# Reshaping a nanobody against a Lachnospiraceae DNA-binding domain protein

The starting design was a 122-residue nanobody that rested mainly on its CDR2 and CDR3 loops against its target, a nuclease-associated modular DNA-binding 1 domain-containing protein from Lachnospiraceae.

Target sequence: MGKTRKLNQLDYETGKVIRTFSSLSEACDEFGISLYNIWHAIEKKNGIMPIKKLRFEYAEERVNNTKRKVKQLDYETGELIETYNNMEDAASDNFISVKALRKALSKRDGYMPVAKLRFEFI

Starting nanobody: QVQLVESGGGSVQPGESLRLSCQASGRDVSDLLMAWYRQAPGKQRELVARITGRNRAHYGDSAWGRFTISRDNTRNTVYLQMTSLNVEDTAVYYCNGRERLDDEEGPPDEYWGRGTQVTVSS

Numbering runs sequentially along each chain, without an antibody scheme. In CDR2, Thr52, Gly53 and Arg54 hydrogen-bonded to target Asp93, while Arg54 and Arg56 formed salt bridges with target Asp89 and Glu82, respectively. CDR3 followed the target from Asn94 to Ser97, and its Glu104 reached a second target loop at Met112, Val114 and Ala115. Leu33 of CDR1 leaned on target Phe95.

However plausible, the structures and binding effects described here were computed, not measured. Each mutant was built on and compared with the best design so far, called the template.

## Glu104Ser

Glu104Ser in CDR3 was predicted to be harmful. The glutamate had packed against target Met112 and Val114 and hydrogen-bonded to the backbone of Val114 and Ala115. Short, neutral serine may be unable to do the same, though the mutant could not be placed reliably.

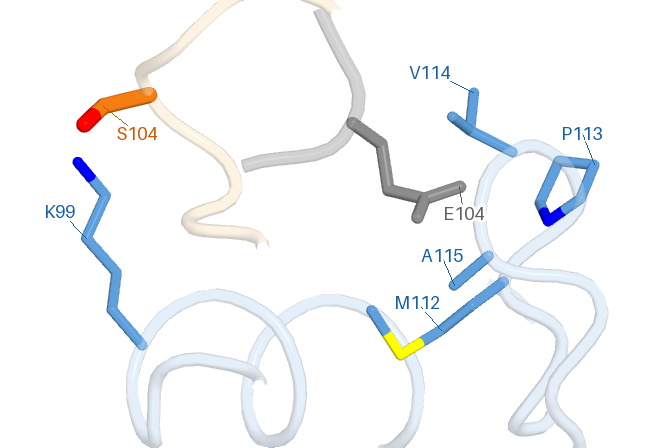
Glu104Ser overlaid on the template's pose near target Met112, Val114 and Ala115, with the old side chain gray, the new one orange and target residues blue. Each close-up shows one of several predicted models, with close polar atoms joined by dashes; only those that persist from model to model count as bonds in the text.

## Arg98Glu and Glu104Ile

Pairing Arg98Glu with Glu104Ile in CDR3 was predicted to be harmful. Arg98 had hydrogen-bonded to the backbone of target Asn94 and Phe95, a donor role glutamate cannot fill, and isoleucine lacks Glu104's polar tip. No dependable pose emerged, and either replacement could be responsible.

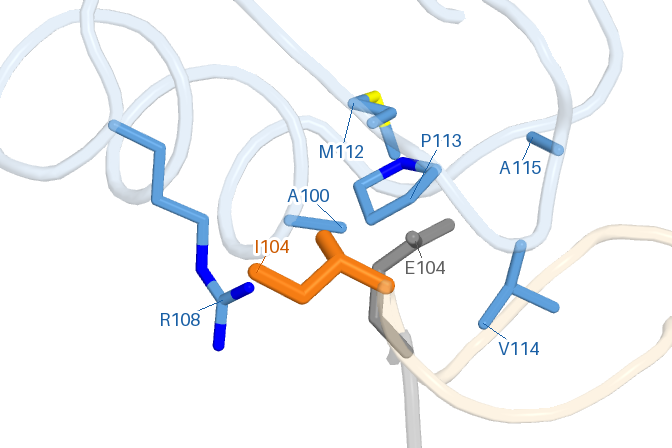
Glu104Ile overlaid on the template's pose beside target Met112, Val114 and Ala115.

## Gly53Val and Arg98Gly

The prediction for Gly53Val in CDR2 with Arg98Gly in CDR3 was also harmful. Gly53 had bonded backbone to backbone with target Asp93, where valine might be cramped, and glycine at 98 left no side chain to bond with. The mutant's position was uncertain.

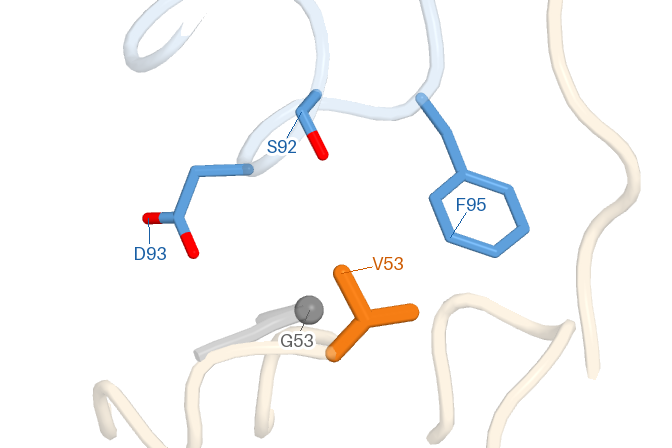
Gly53Val near target Ser92, Asp93 and Phe95.

## His58Tyr, Leu101Ala and Glu104Asp

Together, His58Tyr, Leu101Ala and Glu104Asp were predicted to be harmful. His58 of CDR2 had rested on target Ile81, and Leu101 of CDR3 on target Ile96 and Ala115. Alanine may have sacrificed hydrophobic packing, but with three replacements and no trustworthy pose, the cause remained open.

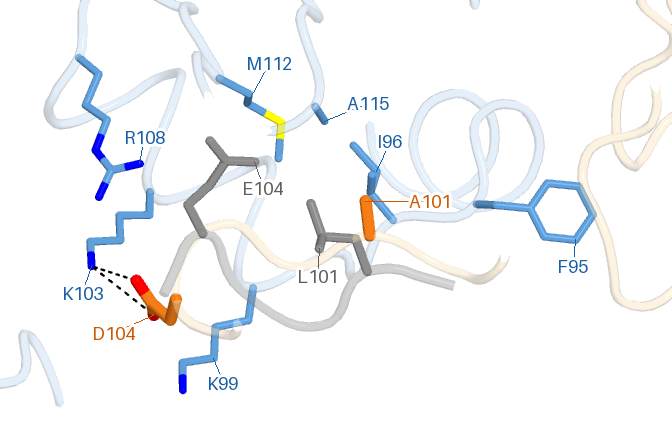
Leu101Ala and Glu104Asp near target Phe95, Ile96, Met112 and Ala115.

## Arg100Phe

Arg100Phe in CDR3 was predicted to be helpful, and this mutant became the template. Both side chains lay against target Phe95, Ile96 and Ser97, but an aromatic ring plausibly suits that largely hydrophobic patch better. Elsewhere, binder Asp102 gained a salt bridge to target Lys99, and binder Pro108 settled against target Val114.

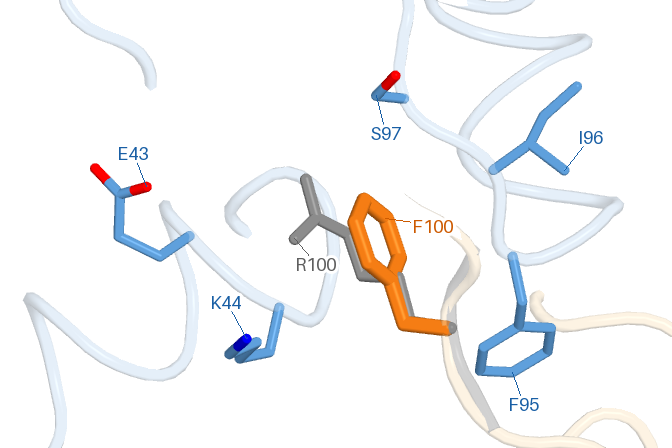
Arg100Phe beside target Phe95, Ile96 and Ser97, with the old binder overlaid on the new pose.

## Glu99Pro, Leu101Met and Glu104Asp

The CDR3 trio Glu99Pro, Leu101Met and Glu104Asp was predicted to be helpful and was carried forward. Position 99 still only grazed target Phe95. Met101 kept the backbone bonds to target Phe95 and Ser97, while its packing shifted from Ile96 and Ala115 to Val114 and Ala115. Asp104 preserved the glutamate's contacts, and binder Glu105 gained a salt bridge to target Lys103. No single replacement could be credited.

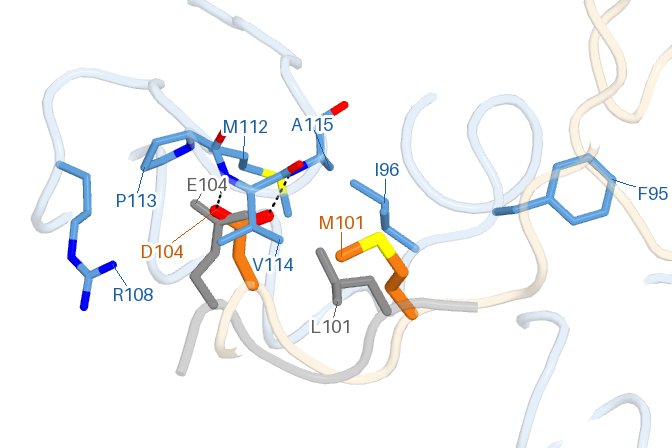
Leu101Met and Glu104Asp near target Phe95, Met112, Val114 and Ala115.

## Phe100Arg

The reversal Phe100Arg was predicted to be harmful. In this template, the ring touched target Lys44 and Lys45 as well as Phe95, Ile96 and Ser97. Arginine lost the lysine contacts, perhaps through charge repulsion. Binder Asp61 no longer sat near the like-charged target Glu79, but that relief was apparently not enough.

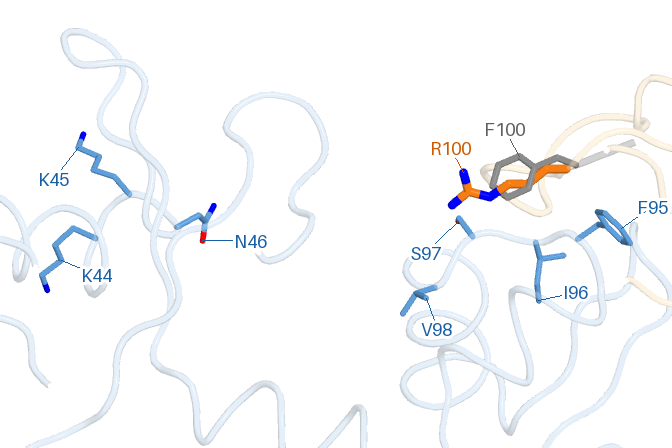
Phe100Arg near target Lys44, Lys45 and Phe95.

## Leu33Ile, Arg54Tyr and Asp103Arg

Spanning all three CDRs, Leu33Ile, Arg54Tyr and Asp103Arg were predicted to be very harmful. Leu33 had packed against target Phe95, and Asp103 had only brushed target Ala100. Arg54 had engaged target Asp89, Asp93 and the Glu13 backbone, so losing its charge is a plausible cause, though it was not tested alone and no reliable pose resulted.

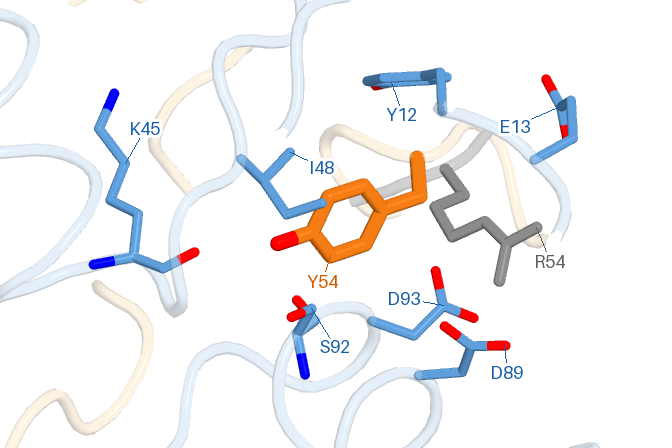
Arg54Tyr overlaid on the template's pose near target Glu13, Asp89 and Asp93.

## Ser30Gln, Thr52Val and Glu105Ser

A harmful effect was predicted for Ser30Gln, Thr52Val and Glu105Ser. Valine, lacking threonine's hydroxyl, still touched target Asp93 but lost the hydrogen bond, and Ser105 gave up the salt bridge to target Lys103. Binder Arg54 also lost its bridge to target Asp89 and its hold on Asp93. New contacts, from Gln30 in CDR1 to target Pro50 and from binder Arg56 to Asp93, seemingly could not compensate.

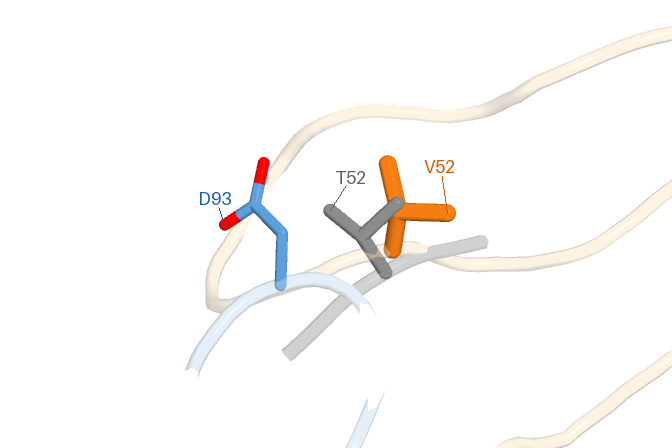
Thr52Val beside target Asp93.

## Leu33Phe

Leu33Phe in CDR1 was predicted to be harmless but offered no clear gain, so it was not kept. The larger ring reached target Asn94 as well as Phe95, while binder Pro108 lost its packing against target Val114. The two effects may have cancelled.

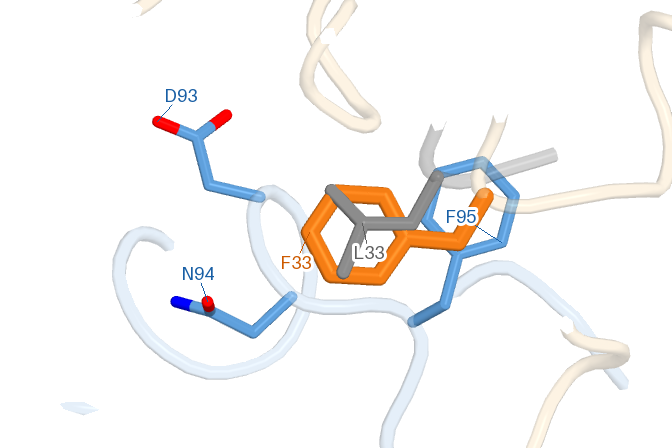
Leu33Phe near target Asp93, Asn94 and Phe95.

## Leu32Phe, Gly53Met and Arg98Tyr

Combining Leu32Phe, Gly53Met and Arg98Tyr was predicted to be severely harmful. Leu32 of CDR1 had hardly met target Phe95, whereas Gly53 and Arg98 had both bonded to the target's backbone. Those two are the likelier culprits, though there was no credible pose to inspect.

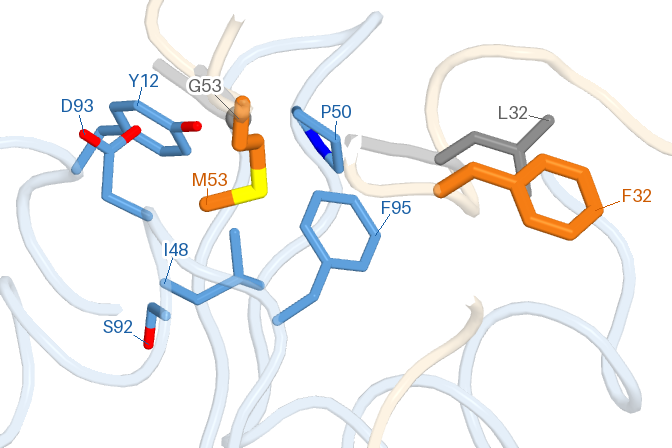
Gly53Met and Leu32Phe near target Pro50, Asp93 and Phe95.

## Asp31Met

Asp31Met in CDR1 was predicted to be harmless, and the template stayed unchanged. Either side chain merely skimmed target Phe95, which probably explains the indifference.

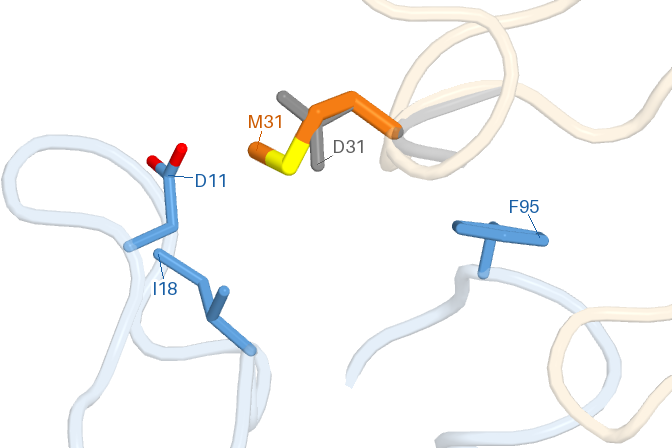
Asp31Met near target Asp11, Ile18 and Phe95, with the old binder overlaid on the new pose.

## Leu32Ile and Asp104Leu

Leu32Ile with Asp104Leu was predicted to be very harmful. The first was a mild change at the interface's edge, while the second removed the carboxylate facing target Val114 and Ala115. That loss seems the likelier cause, although the mutant's placement was unresolved.

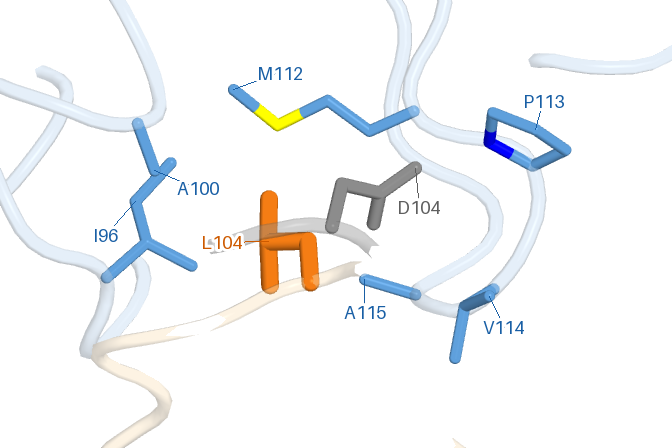
Asp104Leu near target Met112, Val114 and Ala115.

## Asp102Glu and Pro108Arg

Asp102Glu and Pro108Arg in CDR3 were predicted to be helpful, and both entered the template. Glu102 kept the backbone hydrogen bond to target Ser97. The binder's new Arg108 still packed against target Val114 and added hydrogen bonds to the backbone of Val114 and Ala115. These may explain the gain, but neither replacement was tried alone.

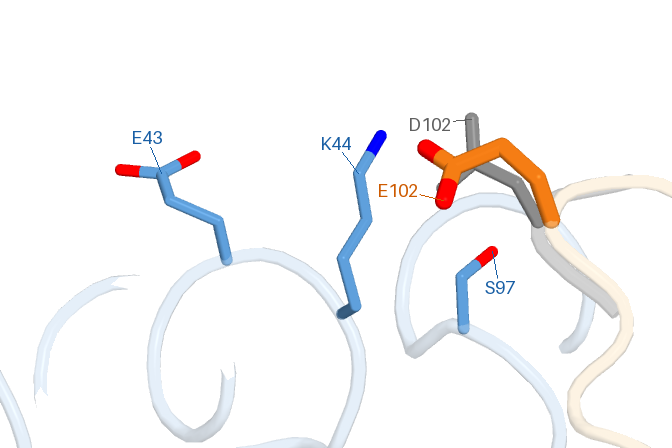
Asp102Glu near target Glu43, Lys44 and Ser97.

## Asp104Ile

On its own, Asp104Ile was predicted to be highly harmful. Isoleucine found packing against target Ala100, Lys103, Ala104, Arg108 and Met112, but the hydrogen bonds to Val114 and Ala115 disappeared. The binder's Arg108 also lost its bond to target Ala115. Hydrophobic contact appeared to be a poor substitute for this polar network.

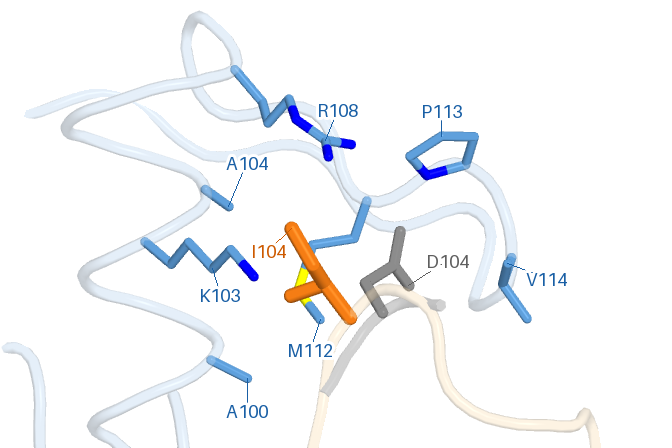
Asp104Ile among target Ala100, Lys103, Ala104, Arg108 and Met112.

## What this target wants from a binder

The best design carried Glu99Pro, Arg100Phe, Leu101Met, Asp102Glu, Glu104Asp and Pro108Arg, all in CDR3. It was predicted to be far better than the start, with moderate confidence in its modelled interface.

Final nanobody: QVQLVESGGGSVQPGESLRLSCQASGRDVSDLLMAWYRQAPGKQRELVARITGRNRAHYGDSAWGRFTISRDNTRNTVYLQMTSLNVEDTAVYYCNGRPFMEDDEGPRDEYWGRGTQVTVSS

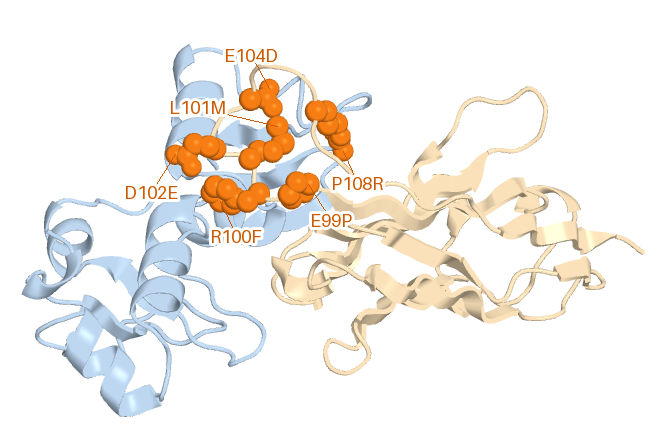
The final complex, with the target pale blue, the binder pale orange and side chains that differ from the start as orange spheres.

The predictions most clearly favored phenylalanine over arginine at binder position 100, against target Phe95 and Ile96, and an acidic residue at 104, facing the backbone of target Val114 and Ala115. Evidence from combined replacements also supported a sizeable hydrophobic side chain at 101, glutamate at 105 and arginine at 108.

Around the target's acidic Asp89 and Asp93, the favored designs kept a hydroxyl at binder position 52, glycine at 53 and arginine at 54, with Arg98 bonding to the adjacent target backbone. These positions were only changed in groups, so their individual importance is inferred. CDR1 positions 31 and 33 tolerated the single replacements tried, without benefit.

Above all, the predictions argued against trading hydrogen bonds or salt bridges for hydrophobic bulk, especially at binder position 104.